# Fitting a nanobody to orotidine 5'-phosphate decarboxylase

The surface this nanobody covers on Williamsoniiplasma orotidine 5'-phosphate decarboxylase is a patchwork of loops, short stretches of strand and helix edges. Acidic and basic side chains lie among small hydrophobic patches. No experimental measurements are used here: both the structures and the binding effects are computational predictions.

Target sequence: MKSKPIIALDFSNQKDLDHFLNQFKNEKLFLKVGLELFVKFGSNIITQLKNQGHQIFIDLKLHDIPNTVENAFTNLIELNPDIITVHAAGGVDMLKNLRQIIDEHQASTKIFAVTILTSINNEVLSEQWKVNKTVEQQVLDFAQIAKSAQLDGVVCSVGEVEQIKQKFGSDFLCLTPGIRNHLKHSDQKRVATIQEAKQAKSDFIVVGREITKSSKPYETYLEIKKVWEENE

Starting nanobody: QVKLEESGGGLVQAGGSLRLSCAASGSSLYHFGVGWFRQAPGKEREFVADISIYKDSTYYADSVKGRFTIYRDNYKNTVYLQMNSLKPEDTAVYYCNALDAMTDREYWGQGTQVTVSS

Here is the predicted structure of the unmutated complex.
């Protein structure tokens, strides 16, 4: 059974967020809360959205020394999120105890590792980080760290999913952006983009501005959900 | 932050060829869907071609299909538009558009002029 498309929230105040969510009537959603929203509203926004019946992806990309990450992760688990992100660049020692924390809290939370931030290109890797690899190869090496630490999967692009599944197995999950929005929208283009994610065997898709900036966000979400969840 | 710089435009006779380049700085195009759009004087901006992050799948407007080819070089952080068999109707300012699949942010270049003389 496919997970609901995840909606990336990008609002700067409570009023705009409430106005957006009210357009979905009683629909129960899967919502991503990132660093900006979490810093602004704290954990209260997570509790509010969970109480409204939504699934929650806390996308803070934890990255610090191991004890700090473990303590922060424990605090987040107490909010009953469905997904939490951490940075693979922290290494196995930063990540290795997080599975145990989930088990001790009897939580069903999935842990995904972020591999390469989009600000990191081949020039940054070779000239600043002094790494003699392509971005593509570094992504696979970071995915290996996540696998070694028993994380559930990685955040990656649709173009990376097949290589990751081939190398680490189909049970290693991929959370991808499922919709890319070129300026000339059409139902055929949107359908093709979602079909690429399905063909690649992505496990989760995240959609942002295509929904949050839509003149009809509920209709847009339902179209995306229909295509994503279809078994064809 | 992310900046797109188009180049390769110019004046060419009908039947000729040009190759446009869209080079990015401040981010890796590895995670971007990239498209080319054009705007002729007095007309609205129209889609020309794009290339997906998934297997570099390509899409073309009917008016350029068979004549234009879009491709990327992730090592050079650049996307190209090879334009062959140019017609006066292809005269326009050509814009690169990049959509960051990981952050859902969109970026535009400043454009490069292509003029096809009859």
């Amino acid at each position: 059974m496919k997970s609901k498309p995840i909606i990336a929230l990008d609002f700067s105040n409570q009023k705009d967020l409430d106005h957006f969510l009210n357009q979905f009537k009683n629909e129960k959603l899967f919502l991503k809360v990132g660093l900006e929203l979490f810093v602004k509203f704290g954990s209260n926004i997570i509790t509010q959205l969970k109480n409204q019946g939504h699934q929650i992806f806390i996308d803070l990309k934890l990255h610090d020394i191991p004890n700090t990450v473990e303590n922060a992760f424990t605090n987040l688990i107490e909010l009953n999120p469905d997904i939490i992100t951490v940075h693979a660049a922290g290494g196995v020692d930063m990540l290795k105890n997080l599975r145990q924390i989930i088990d001790e809290h009897q939580a069903s939370t999935k842990i995904f590792a972020v591999t390469i931030l989009t600000s990191i290109n081949n020039e940054v890797l070779s000239e600043q980080w002094k790494v003699n690899k392509t971005v593509e190869q570094q992504v696979l090496d970071f995915a290996q760290i996540a696998k070694s630490a028993q994380l559930d999967g990685v955040v990656c692009s649709v173009g990376e999913v097949e290589q990751i599944k081939q190398k680490f197995g189909s049970d290693f999950l991929c959370l991808t952006p499922g919709i890319r929005n070129h300026l000339k929208h059409s139902d055929q283009k949107r359908v093709a983009t979602i079909q690429e994610a399905k063909q690649a065997k992505s496990d989760f898709i995240v959609v942002g501005r295509e929904i949050t900036k839509s003149s009809k966000p509920y209709e847009t979400y339902l179209e995306i959900k229909k295509v994503w969840e279809e078994n064809e | 932050q992310v900046k797109l710089e188009e180049s390769g435009g110019g004046l060419v006779q009908a039947g000729g060829s040009l190759r446009l380049s869209c080079a990015a700085s401040g981010s890796s195009l590895y995670h971007f869907g990239v498209g080319w759009f054009r705007q002729a004087p007095g007309k609205e901006r129209e889609f020309v071609a794009d290339i997906s992050i998934y297997k570099d799948s390509t899409y073309y407007a009917d008016s350029v299909k068979g004549r234009f080819t879009i491709y990327r070089d992730n090592y050079k952080n650049t996307v190209y538009l090879q334009m062959n068999s140019l017609k006066p109707e292809d005269t326009a300012v050509y814009y690169c558009n990049a959509l960051d699949a990981m952050t859902d942010r969109e970026y535009w270049g400043q454009g490069t002029q292509v003029t096809v003389s009859s």

Numbering runs sequentially along each chain, without an antibody numbering scheme. In what follows, residues numbered 118 or higher belong to the target, and lower ones to the binder.

At the start, CDR1 lies by the target's Thr118 and Glu160, CDR2 by Glu162 and Glu196, and CDR3 by Pro177 and Arg209. Each mutant is built on the current lead, the best design so far, and compared with it.

## 1. L99I

Q: Up, down or flat: how does L99I affect predicted binding?

A: Flat. In CDR3, Leu99 rests against the target's Arg180. Isoleucine keeps that contact and also reaches His182. The two side chains are alike in size and greasiness, which probably makes them interchangeable here. Leu99 stays.

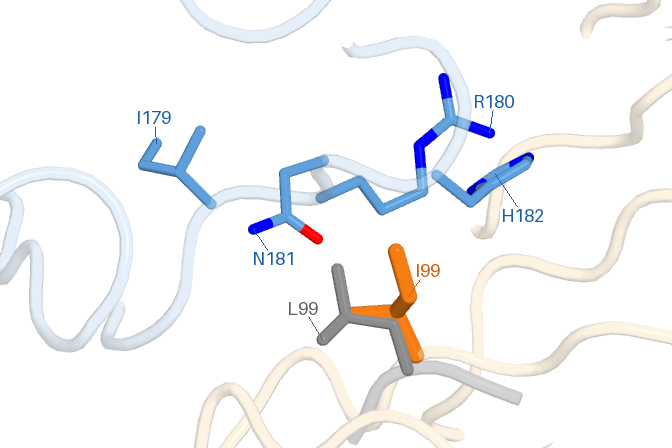
L99I near target Arg180 and His182, with the old side chain in gray, the new one in orange and the target's residues in blue. Here and below, any dashes link polar atoms that lie close in one sampled model; the description keeps to bonds found in a majority of the models.

## 2. S28T

Q: Would S28T be expected to help or hurt the interaction?

A: Neither, really. Ser28 in CDR1 touches the target's Asn121. Threonine does too, and adds both packing and a backbone-to-backbone hydrogen bond with Thr118. There seems to be room for its extra methyl group but little reward, so the mutation is not kept.

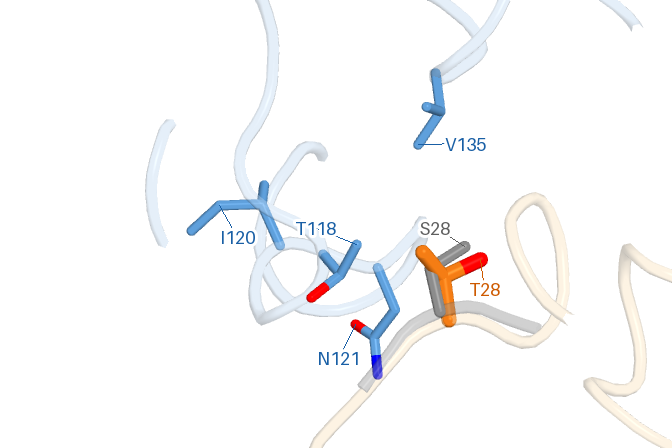
S28T beside target Thr118 and Asn121.

## 3. M102W

Q: Does M102W improve predicted binding?

A: No, it makes it far worse. Met102 in CDR3 nestles among the target's Thr118, Val155, Cys156, Ser157 and Pro177. With tryptophan, the binder can no longer be placed reliably. A rigid double ring is probably too bulky for a niche that suits a slim, flexible chain. Met102 remains.

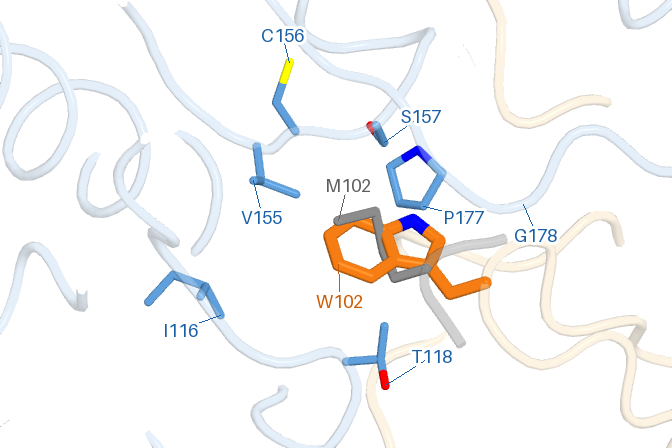
M102W among target Thr118, Val155, Cys156, Ser157 and Pro177.

## 4. Y54N+D104Q+E106K

Q: What is the computed verdict on Y54N+D104Q+E106K?

A: Unfavorable: much weaker predicted binding, with no dependable pose. In the current lead, Tyr54 of CDR2 lies across the target's Val158, Glu162, Glu196, Gln199 and Ala200, and hydrogen-bonds to Glu162. In CDR3, Asp104 touches Arg209 and bonds to its backbone, while Glu106 has no lasting contact.

Asparagine cannot cover as much surface as a ring, and the other mutations make CDR3 more positive near a target arginine. Either could hurt, and the effects cannot be separated. All three are dropped.

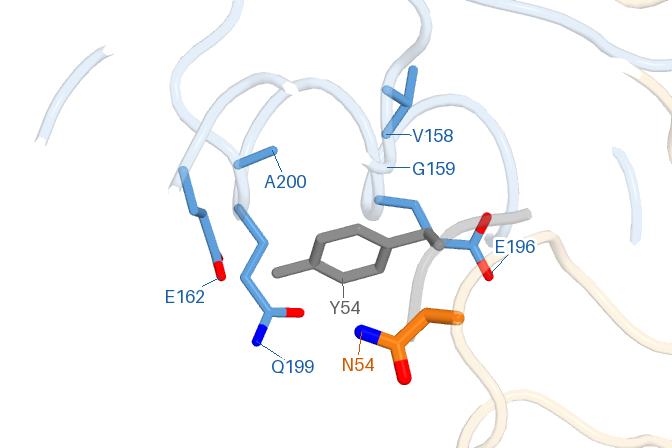
Y54N, laid onto the earlier design's pose, near target Val158, Glu162, Glu196 and Gln199.

## 5. N97V

Q: Does N97V compromise predicted binding?

A: No, it is intact. Asn97 in CDR3 only grazes the target's His182, whereas valine makes a hydrophobic contact with Leu183. The binder's Asp50 also reaches Leu183, but Ser27 and Asp104 lose their hydrogen bonds to the target backbone. Gains and losses may cancel, and Asn97 stays.

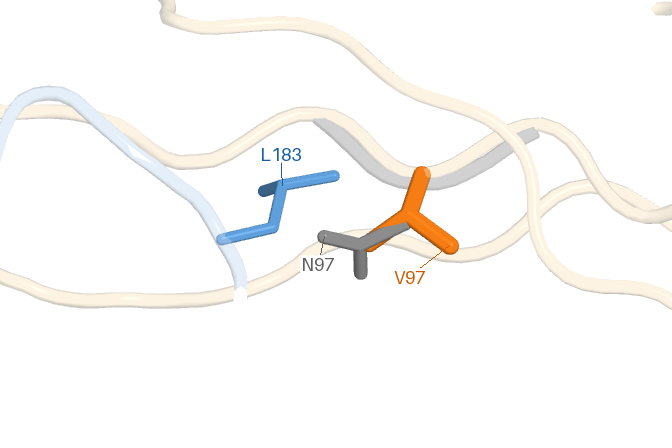
N97V beside target Leu183, with the old binder laid onto the new pose.

## 6. S28L+Y30R

Q: If S28L+Y30R were the only difference from the current lead, would predicted binding remain the same?

A: Yes, about the same. In CDR1, Leu28 touches the target's Asn121 just as serine does. Tyr30 lies against Val135, Glu136 and Glu160 and hydrogen-bonds to the last, while arginine exchanges all this for a salt bridge to Glu160. Charge pairing plausibly makes up for the lost ring contacts. Neither mutation is kept.

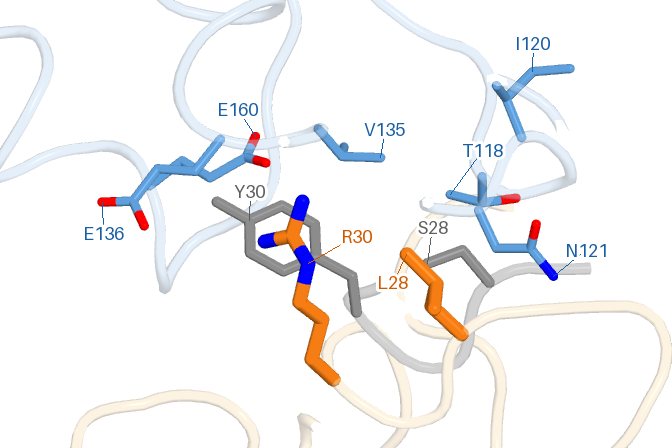
S28L+Y30R near target Asn121, Val135, Glu136 and Glu160.

## 7. M102A

Q: Does M102A send predicted binding up, down or leave it flat?

A: Down, and steeply. Alanine's methyl group is too short to fill methionine's place between the target's Thr118, Cys156 and Pro177, and no trustworthy pose emerges. Taken with the tryptophan mutant, this suggests a niche that must be filled but not overfilled. Met102 is retained.

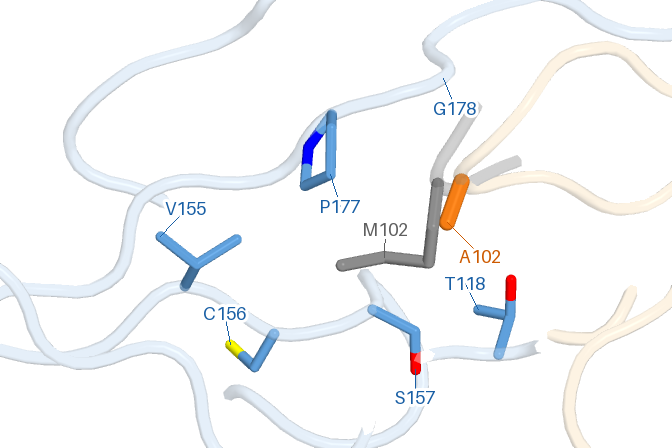
M102A among target Thr118, Val155, Cys156, Ser157 and Pro177.

## 8. Y30H+D50E+Y54R

Q: Is Y30H+D50E+Y54R predicted to help or hurt?

A: Hurt, badly, leaving the binder's placement uncertain. The mutant replaces the tyrosines facing the target's Glu160 and Glu162. It also lengthens Asp50 in CDR2, which hydrogen-bonds to His182 and forms a salt bridge with Lys189. Arginine at 54 might seem suited to the nearby glutamates, but this combination gives no support to that idea. No single mutation can be blamed, and none goes forward.

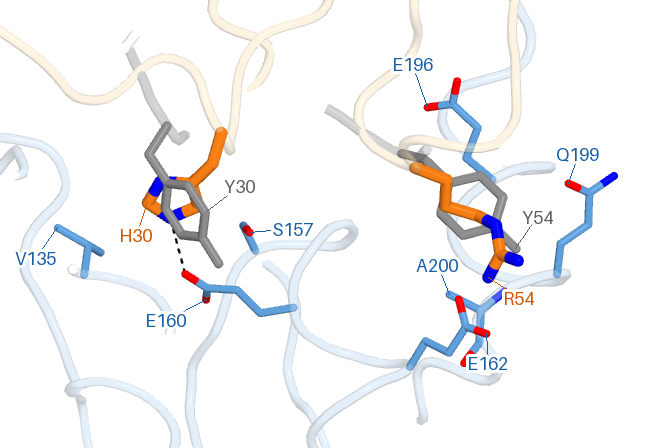
Y30H and Y54R near target Val135, Glu160, Glu162 and Glu196.

## 9. V34N+Y54V

Q: Does V34N+Y54V improve modelled binding?

A: No, it becomes far worse, and no convincing complex forms. Val34 in CDR1 only brushes the target's His182, but a polar replacement could disturb the nanobody's own packing. Valine at 54 lacks tyrosine's reach and its hydroxyl for Glu162. Every mutant so far without a ring at 54 fares poorly, though always alongside other mutations. The current lead stands.

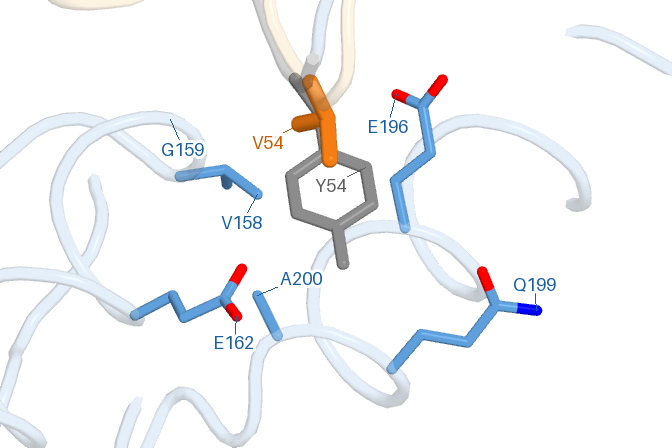
Y54V facing target Val158, Glu162, Glu196, Gln199 and Ala200.

## 10. S57N

Q: What is the predicted binding verdict on S57N?

A: Favorable: stronger binding in the model. Ser57 in CDR2 makes only glancing contact with the target's Glu196, and asparagine has no steady partner, so its own contacts do not explain the gain.

Nearby, the binder's Asp50 loses its hydrogen bond to His182 and gains a salt bridge to Arg190. Ile53 now meets the target's Val158, and Tyr59 meets Val191. The effect may be an indirect reseating of CDR2. This mutant becomes the current lead.

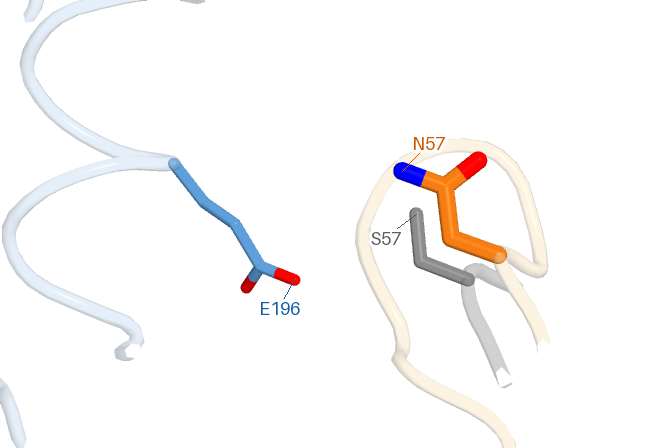
S57N near target Glu196.

## 11. Y54W

Q: Is Y54W expected to compromise binding?

A: Yes, severely. Tryptophan covers the same target residues as tyrosine but loses the hydrogen bond to Glu162, and the pose shifts. The binder's Asp50 loses its salt bridge to Arg190, while Tyr59 leaves Arg190 and Val191 and bonds to Glu196. In this background, the larger ring seems to fit only at its neighbors' expense. Tyr54 stays.

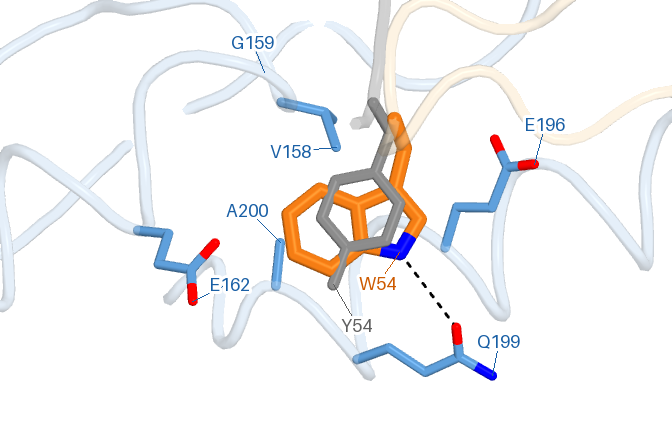
Y54W against target Val158, Glu162, Glu196, Gln199 and Ala200.

## 12. S28T

Q: If S28T alone were added to the current lead, would predicted binding stay the same?

A: Yes, essentially. Here both serine and threonine touch the target's Asn121 and share a backbone hydrogen bond with Thr118. The binder's His31 gains contact with Ser157, to no clear benefit. A main-chain bond needs no particular side chain, which may explain the tolerance at 28. Serine is kept.

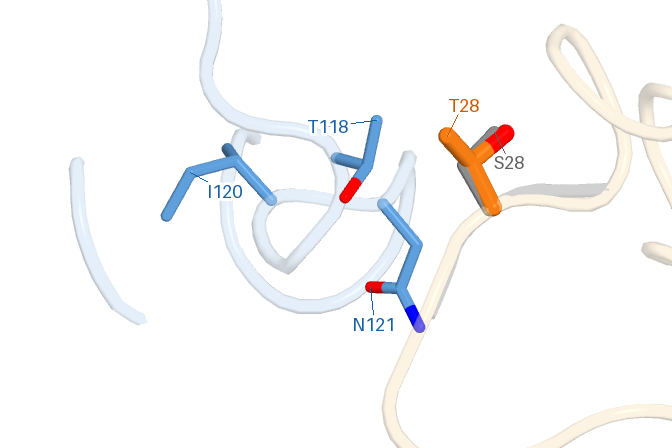
S28T beside target Thr118, Ile120 and Asn121.

## 13. H31N

Q: Up, down or flat: what does H31N do to computed binding?

A: Flat. His31 in CDR1 touches the target's Thr118 and hydrogen-bonds to Glu160. The shorter asparagine instead touches and bonds to Ser157, while the binder's Asn74 loses a backbone hydrogen bond to Asn122. This looks like an even trade of polar partners, and it is not adopted.

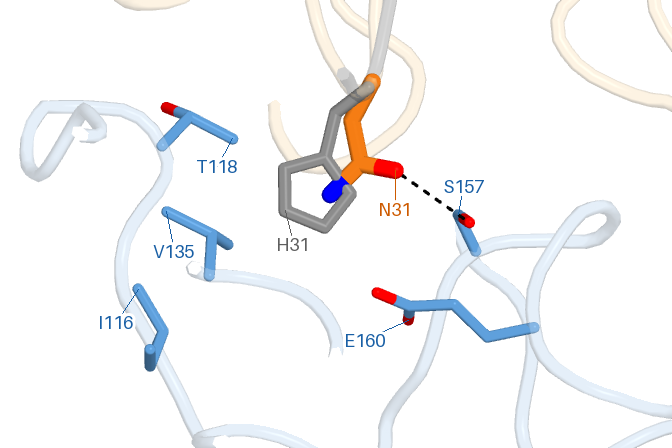
H31N among target Thr118, Ser157 and Glu160.

## 14. I51V+Y54W+A101G

Q: Would I51V+Y54W+A101G help or hurt the modelled interaction?

A: Help. Position 51 in CDR2 has no stable target contact before or after. Trp54 covers the target's Val158, Glu196, Gln199 and Ala200, without tyrosine's bond to Glu162. In CDR3, Gly101 gives up alanine's backbone hydrogen bond to Gly178 and only skims the surface.

The framework gains contacts, with Phe37 reaching the target's Gln188 and Phe47 bonding through its backbone to Asp187, although Asp62 loses a salt bridge to Lys189. Since Y54W alone is strongly unfavorable, its companions evidently change the setting. A smaller residue at 51 or a more flexible CDR3 may let the binder settle differently. All three enter the current lead.

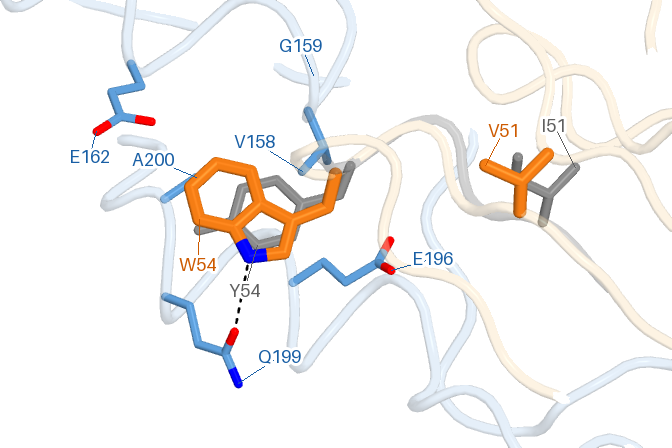
I51V+Y54W, with target Val158, Glu162, Glu196, Gln199 and Ala200.

## 15. G26N+H31N

Q: Does G26N+H31N improve predicted binding?

A: Yes. Position 26 in CDR1 stays at the fringe of the target's Ser119 and Asn121. Asn31 hydrogen-bonds to Ser157 and gives up histidine's contacts with Thr118 and Glu160. That swap is neutral in the earlier background, so the gain could come from Asn26, the pairing or the changed surroundings. The contacts do not settle it. Both mutations are carried forward.

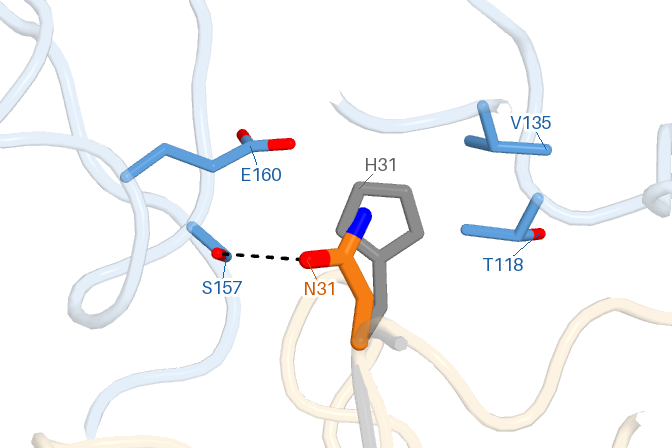
H31N near target Thr118, Val135, Ser157 and Glu160.

## 16. S28T+G101A

Q: What is the computed verdict on S28T+G101A?

A: Unfavorable: far weaker predicted binding. Thr28 adds contact with the target's Thr118, and Ala101 restores the backbone hydrogen bond to Gly178. However, the binder's Phe37 and Phe47 lose Gln188, and Phe47 loses its bond to Asp187.

Because S28T is harmless in earlier backgrounds, suspicion falls on Ala101, though it is not tested alone. Regaining a local bond may come at the cost of the framework's fit. Both mutations are rejected.

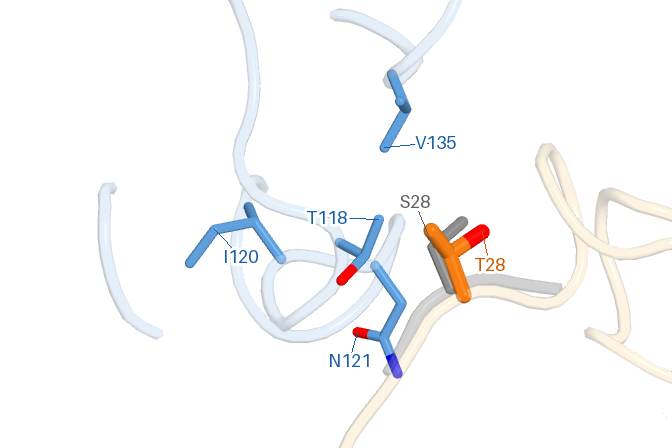
S28T near target Thr118, Ile120 and Asn121.

## 17. S27G+I53T

Q: Does S27G+I53T compromise modelled binding?

A: Yes, heavily. Ser27 in CDR1 hydrogen-bonds to the target's Thr118 backbone and, through its own backbone, to Asn121. Glycine keeps neither bond. In CDR2, Thr53 gains a hydrogen bond to the Gly159 backbone, where isoleucine is only loosely in contact.

The pose shifts, separating the binder's Tyr30 from Val135 and Phe37 from Gln188, and breaking Phe47's bond to Asp187. A loosened CDR1 or a new pull on CDR2 could be responsible. Neither mutation is kept.

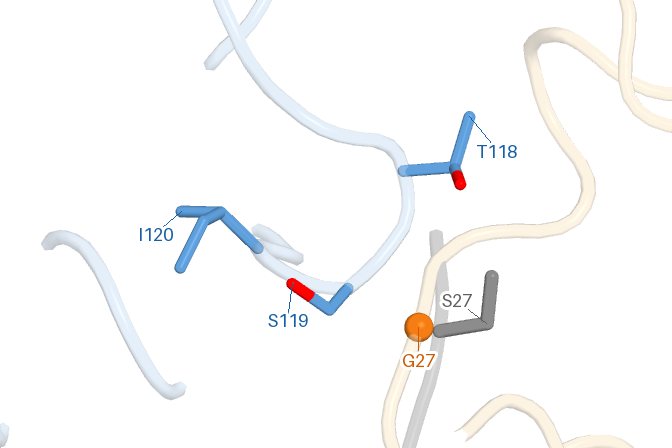
S27G beside target Thr118, Ser119 and Ile120.

## What this target wants from a binder

The best design is mutant 15, which carries G26N+H31N+I51V+Y54W+S57N+A101G. It is predicted to bind far better than the start, with a confidently modelled interface.

Final sequence: QVKLEESGGGLVQAGGSLRLSCAASNSSLYNFGVGWFRQAPGKEREFVADVSIWKDNTYYADSVKGRFTIYRDNYKNTVYLQMNSLKPEDTAVYYCNALDGMTDREYWGQGTQVTVSS

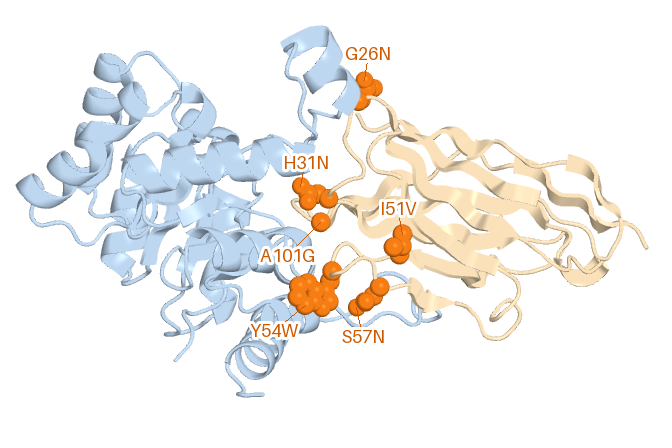
The whole final complex, with the target in pale blue, the binder in pale orange and the side chains that differ from the start as orange spheres.

The predictions favor a slim, flexible hydrophobic side chain at binder position 102, where methionine fits among the target's Thr118, Cys156, Ser157 and Pro177. They also favor an aromatic ring at 54 over Val158, Glu196, Gln199 and Ala200, with tryptophan succeeding only in the company of Val51 and Gly101. Asparagine at 57 helps, apparently indirectly.

In CDR1, the favored design uses small polar residues, Ser27 and Asn31, to bond to the target's Thr118 and Ser157, while Tyr30 engages Glu160. Opposite charges pair the binder's Lys55 with Glu162, Asp62 with Lys189 and Asp104 with Arg180. The framework aromatics Phe37, Phe47 and Trp108 lie along the target loop from His185 to Lys189. Positions 28, 97 and 99 tolerate the substitutions tried.

The predictions argue against much larger or smaller residues at 102. Combinations that remove the ring at 54, strip Ser27 of its side chain or return alanine to 101 also fare poorly. Above all, they disfavor gaining a local contact while pulling the framework away from the target's Asp187 and Gln188.